# Designing a nanobody against a plasmid stabilization protein

The target is a plasmid stabilization protein from the Parcubacteria group.

Target sequence: MKIIFHRDFHKRYEKMRPSEQKRTDERIRIFQQNRSHPILNNHTLSYPYEGCRSINITGDLRAVFREIAPDVIRFIIAGTHAELYE

Starting nanobody, numbered sequentially along the chain: QVQLQESGGGLVQPGGSLRLSCSASGSSISLYLMGWYRQALGKQRELVANISSLNLTNYIDSVKGRFTISRDNAKNMVYLQMNSLKPEDTAVYFCNAVEMYDGDTPEEYDYWGQGTQVTVSS

Backbone model:
């Protein structure tokens, strides 16, 4: 599996508290092993993120991604519900 | 565009260690997915390990616990520490970089080094 992070994901990640960054690292590692793991709550998104999916990090903090080719994952952005939909 | 140059290959006895280095130039690797691949004589090139721009690592089962991939974005370097080497690890080792363009329909570009020979002999 190839996992690629968009610049916007990096920007938000750098603003996370250390505990949130650690949880993000843990959740993406779980995703790499089993993207269907229940703790991830991996699900499709609608407007404005059509064609994307989301996984839960902690609280209402989410990571948004898309499978751009077989076994190639691009994490596009991270944010709380308010940040993603404002 | 990034240019990749591997070094650190050589001849080693079984159980020995080598450290491969990959020097990148032309662009910063900070947003790239970096990897090491290997190709044994008469076989197809296979992934050994990769490391994401957030330092998420992945290894094939045959090297887990023996090999460690790392990156130093400040020096534009990627490394493969190879311990407990076996004859089966004999191959040419290639550094790989994957770039993603920003946009609605992103394209993926692969860049490859020239390779460095690793030979593990009894």
């Amino acid at each position: 599996m190839k996992i690629i992070f968009h610049r916007d994901f990096h920007k938000r990640y750098e603003k996370m508290r250390p505990s949130e960054q650690k949880r993000t690292d843990e959740r993406i590692r779980i995703f790499q092993q089993n993207r269907s793991h229940p703790i991830l709550n991996n699900h499709t998104l609608s407007y404005p993120y059509e064609g994307c999916r989301s996984i839960n990090i902690t609280g209402d903090l989410r990571a948004v991604f898309r499978e751009i080719a077989p076994d190639v994952i691009r994490f596009i952005i991270a944010g709380t519900h308010a940040e993603l939909y404002e | 565009q990034v240019q990749l140059q591997e070094s650190g290959g050589g001849l080693v006895q079984p159980g020995g260690s080598l450290r491969l280095s990959c020097s990148a130039s032309g662009s910063s690797i900070s947003l790239y997915l970096m990897g090491w691949y290997r190709q044994a004589l008469g076989k197809q090139r296979e992934l050994v390990a990769n490391i994401s721009s957030l330092n998420l690592t992945n290894y094939i089962d045959s090297v887990k616990g023996r090999f460690t991939i790392s990156r130093d974005n400040a020096k534009n370097m990627v490394y493969l520490q190879m311990n407990s080497l076996k004859p089966e690890d004999t191959a040419v080792y290639f550094c790989n970089a994957v770039e993603m363009y920003d946009g609605d329909t992103p394209e993926e570009y692969d860049y490859w080094g020239q390779g460095t020979q690793v030979t593990v002999s009894s």

Every structure and binding outcome described here is a computational prediction, not a measurement.

## CDR2 and CDR1 along the target's helices and strands

Problem: The binder's L56, in CDR2, rests against target I3, R29 and Q32. What does L56K do?

Solution: Predicted affinity falls sharply from that of the starting design, and the mutant cannot be placed reliably on the target. Lysine probably suits neither the nonpolar I3 nor the positively charged R29.

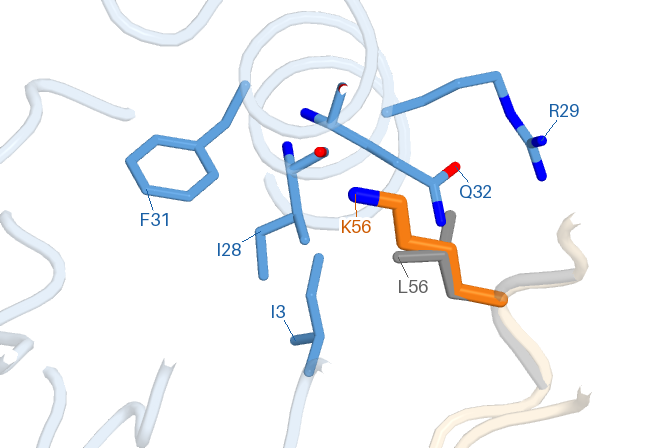
L56K laid onto the earlier design's pose near target I3, R29 and Q32, with the old side chain gray, the new one orange and target residues blue. Throughout, dashed lines are the polar contacts of just the one model drawn; some don't hold up in repeat predictions, and the text doesn't count them.

Problem: Binder N50 only grazes target M1. How does N50G fare?

Solution: The predicted effect is strongly negative, with no dependable binding arrangement. So faint a contact does not explain this, though flexible glycine may loosen the base of CDR2.

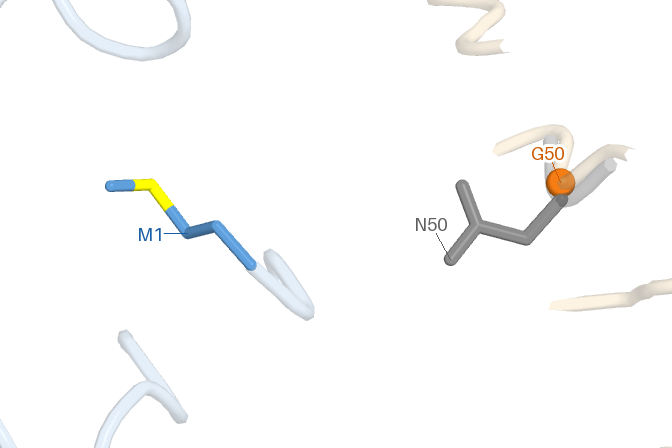
N50G beside target M1.

Problem: Binder T57 just brushes target Q32. What follows from T57I?

Solution: The edit is expected to reduce affinity. Isoleucine makes the same marginal contact, so the contacts leave the loss unexplained. Perhaps this position prefers a small polar group.

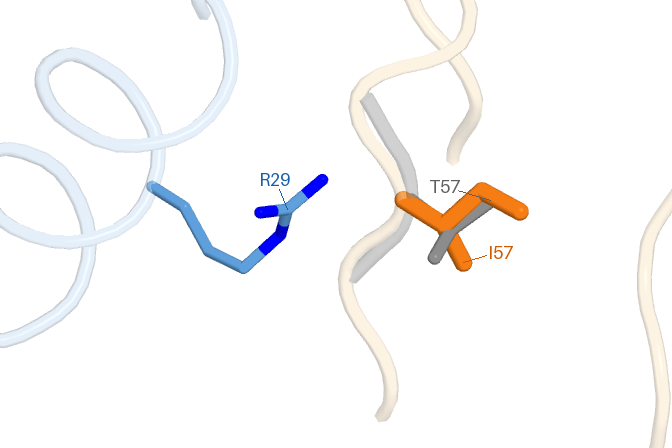
T57I near target R29.

Problem: In CDR1, binder L31 lies against R7 and H10 of a target helix. What happens with L31T?

Solution: Predicted affinity falls steeply. Threonine keeps no consistent contact with the target, probably because it is too short. Elsewhere, binder D102 loses its salt bridge to target R74, although binder N50 gains a hydrogen bond to the target's M1 backbone and binder D110 a salt bridge to target K2.

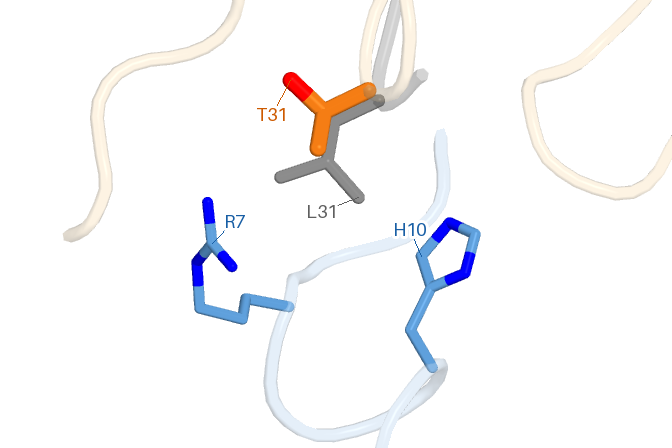
L31T with target R7 and H10.

Problem: Binder L33 covers K2 and I4 on a target strand. What is the effect of L33G?

Solution: A large reduction in affinity is expected, and the complex becomes uncertain. Glycine has no side chain, so it presumably gives up the nonpolar contact with I4 and the hydrocarbon stem of K2.

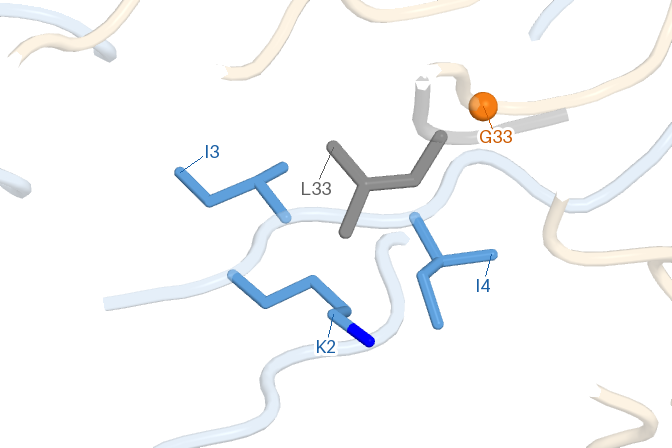
L33G opposite target K2, I3 and I4.

Problem: Binder L54, in CDR2, sits among the rings of target F5, F9, H10 and Y13. How does L54Y compare?

Solution: Its predicted effect is strongly negative, and no trustworthy placement emerges. Aromatic neighbors do not guarantee room for another ring, and tyrosine is probably too large and rigid here.

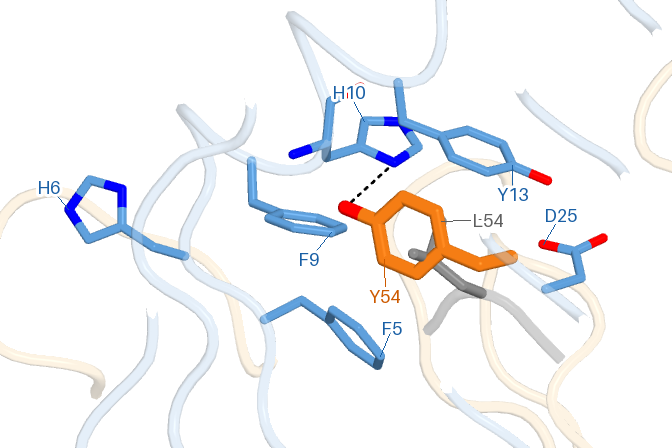
L54Y among target F5, F9, H10 and Y13.

Problem: Binder S53 forms a hydrogen bond with target H10. What does S53D bring?

Solution: Predicted affinity falls a long way, leaving the mutant's contacts unresolved. Aspartate can pair with histidine, but this spot may have room only for something as small as serine, and partly burying a charge is costly.

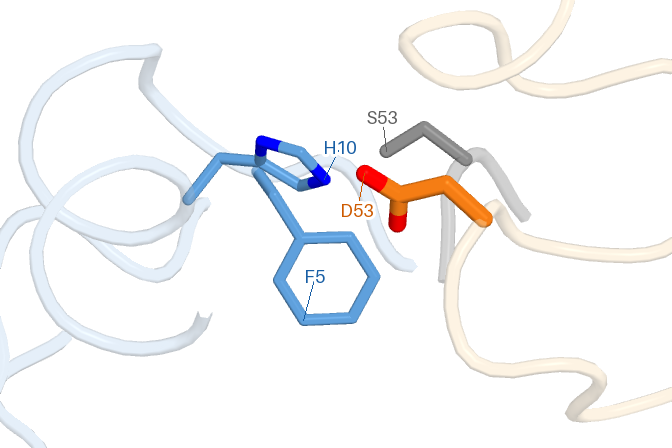
S53D next to target F5 and H10.

## The flank of CDR2 and the CDR3 contact patch

Problem: The starting design is still the running best, and its N58 lightly skims target M1 and Q32. What comes of N58Y?

Solution: Predicted affinity rises, and this mutant becomes the running best. Tyrosine settles against Q32, its broad ring probably supplying surface that asparagine lacks. Binder N50 also gains a hydrogen bond to the target's M1 backbone, while binder L31 and M100 lose contact with target R7 and R74, respectively.

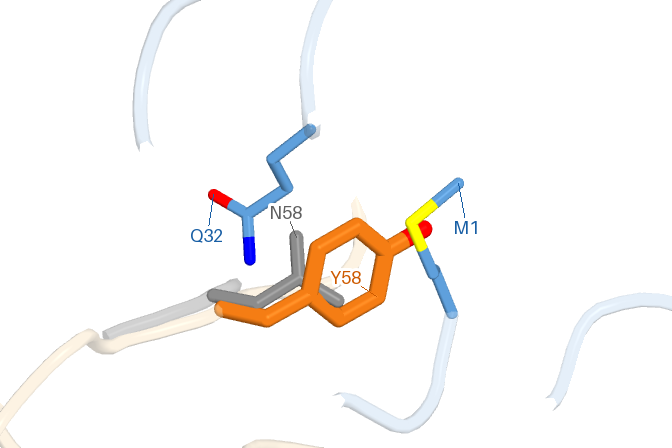
N58Y with target M1 and Q32.

Problem: In the running best, M100 of CDR3 touches target I4 and I68. What does M100V do?

Solution: The edit is expected to enhance affinity, and it joins N58Y in the running best. Valine meets both isoleucines and also target R74. Binder L31 regains target R7, and binder D110 forms a salt bridge with target K2. A compact, branched side chain may seat more snugly on these strands than flexible methionine.

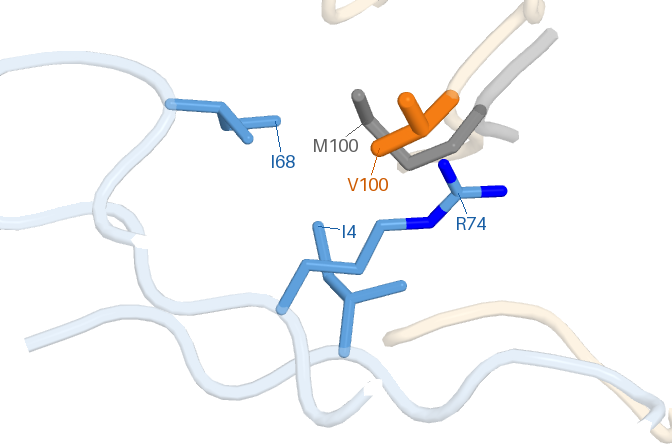
M100V facing target I4, I68 and R74.

## Around the target's aromatic cluster and neighboring strand

Problem: With both edits in place, binder S53 still hydrogen-bonds to target H10. How does S53I fare?

Solution: The predicted effect is strongly negative, with no convincing bound structure. Isoleucine's side chain cannot make that bond, and it is bulkier than serine, as aspartate is. Both mutants suggest a need for a small, neutral hydrogen-bonding group.

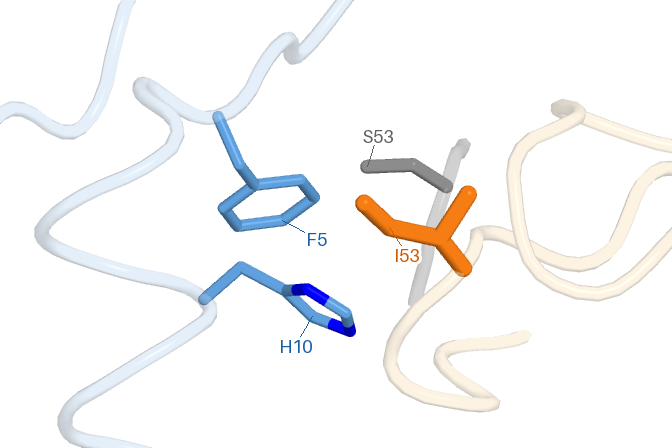
S53I beside target F5 and H10.

Problem: Binder L54 remains in contact with target F5, F9, H10 and Y13. What about L54M?

Solution: Predicted affinity is essentially unchanged, and the running best keeps leucine. Methionine touches F5, H10 and Y13 but no longer F9. Being nonpolar, pliable and similar in volume, it probably fills much the same space.

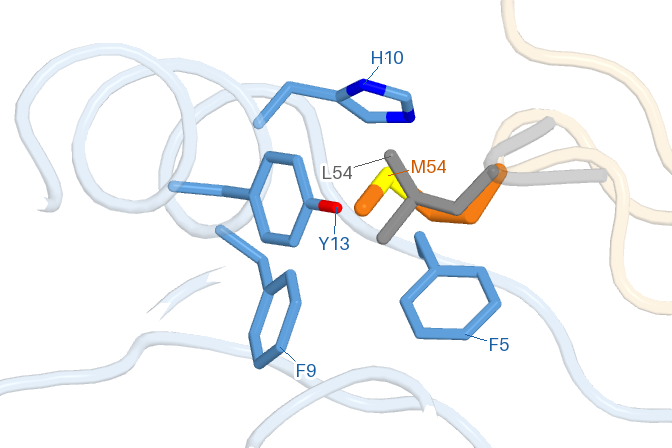
L54M among target F5, F9, H10 and Y13.

Problem: Binder L56 nestles against target I3, R29 and Q32. What happens with L56W?

Solution: This is expected to reduce affinity greatly, and the binder's position becomes doubtful. Tryptophan is hydrophobic but probably too bulky. Together with lysine, it suggests that both size and nonpolar character matter here.

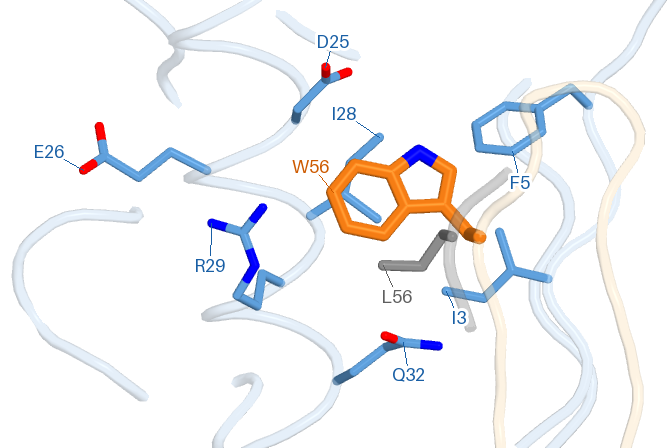
L56W with nearby target residues including I3, I28, R29 and Q32.

Problem: Binder T57 now makes glancing contact with target R29 and Q32. Where does T57S lead?

Solution: The predicted effect is about neutral, so threonine stays. Serine grazes only Q32, while binder L56 trades target I3 for I28. Serine keeps the hydroxyl that isoleucine lacks, which may be why it is tolerated.

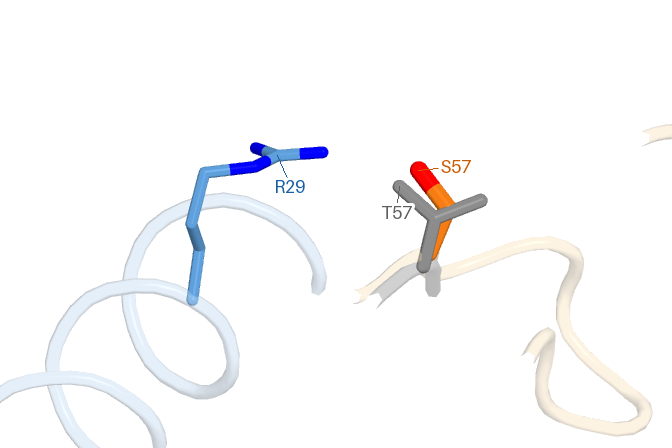
T57S near target R29.

Problem: Binder L54 reaches the rings of target F5, F9, H10 and Y13. What is the result of L54A?

Solution: There is a large fall in predicted affinity, and no reliable contacts can be assigned. Alanine's lone methyl group probably leaves the space between the rings unfilled.

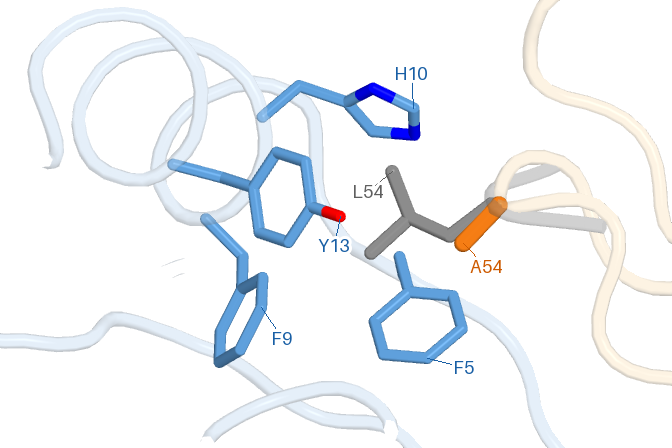
L54A laid onto the earlier design's pose, with target F5, F9, H10 and Y13.

Problem: Binder L33 lies across target K2 and I4. How does L33D compare?

Solution: A strongly negative effect is predicted, and the binding geometry is unsettled. Aspartate could in principle pair with K2 but is a poor partner for I4. As with glycine, lost nonpolar contact is the likely cause.

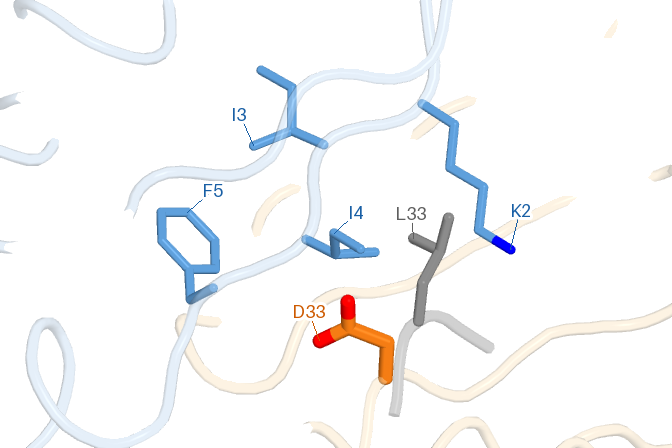
L33D opposite target K2, I3, I4 and F5.

Problem: Binder L54 has target F5, F9, H10 and Y13 as its partners. What does L54V do?

Solution: Predicted affinity falls sharply, with no credible arrangement of the complex. Valine is nonpolar but a carbon shorter than leucine. Taken together, the mutants here suggest that the site needs the reach of leucine or methionine without the bulk of tyrosine.

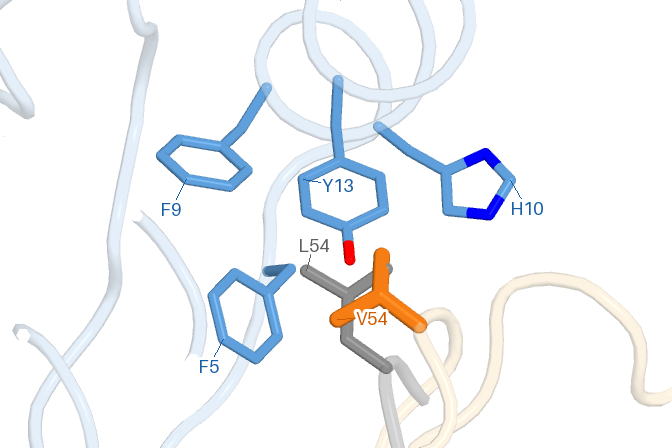
L54V amid target F5, F9, H10 and Y13.

## The interface as a whole

The best design carries N58Y and M100V, and its predicted affinity is far above that of the start.

Final sequence: QVQLQESGGGLVQPGGSLRLSCSASGSSISLYLMGWYRQALGKQRELVANISSLNLTYYIDSVKGRFTISRDNAKNMVYLQMNSLKPEDTAVYFCNAVEVYDGDTPEEYDYWGQGTQVTVSS

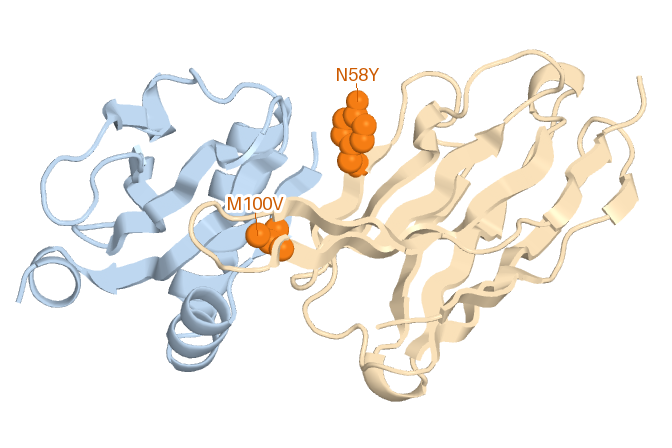
The final complex, with the target pale blue, the binder pale orange and the side chains changed by N58Y and M100V as orange spheres.

The predictions favor nonpolar side chains of closely matched size at the center of this interface. Binder position 54 needs leucine or methionine for the target's aromatic cluster. Leucine also suits binder position 56 against target I3, R29 and Q32, position 33 against target K2 and I4, and position 31 against target R7 and H10. The predicted gains come from tyrosine at binder position 58, against target Q32, and compact valine at 100, against target I4, I68 and R74.

Polar contacts complete the modelled interface. Binder S53 hydrogen-bonds to target H10, and binder N50 to the target's M1 backbone. Binder D102 pairs with target R74, and binder E108 and D110 with target K2, though no mutant tests these acidic residues. Binder position 57 accepts threonine or serine.

On the binder, the predictions argue against glycine at 33 or 50, charge at 33, 53 or 56, large rings at 54 or 56, shorter side chains at 31 or 54, and isoleucine at 53 or 57.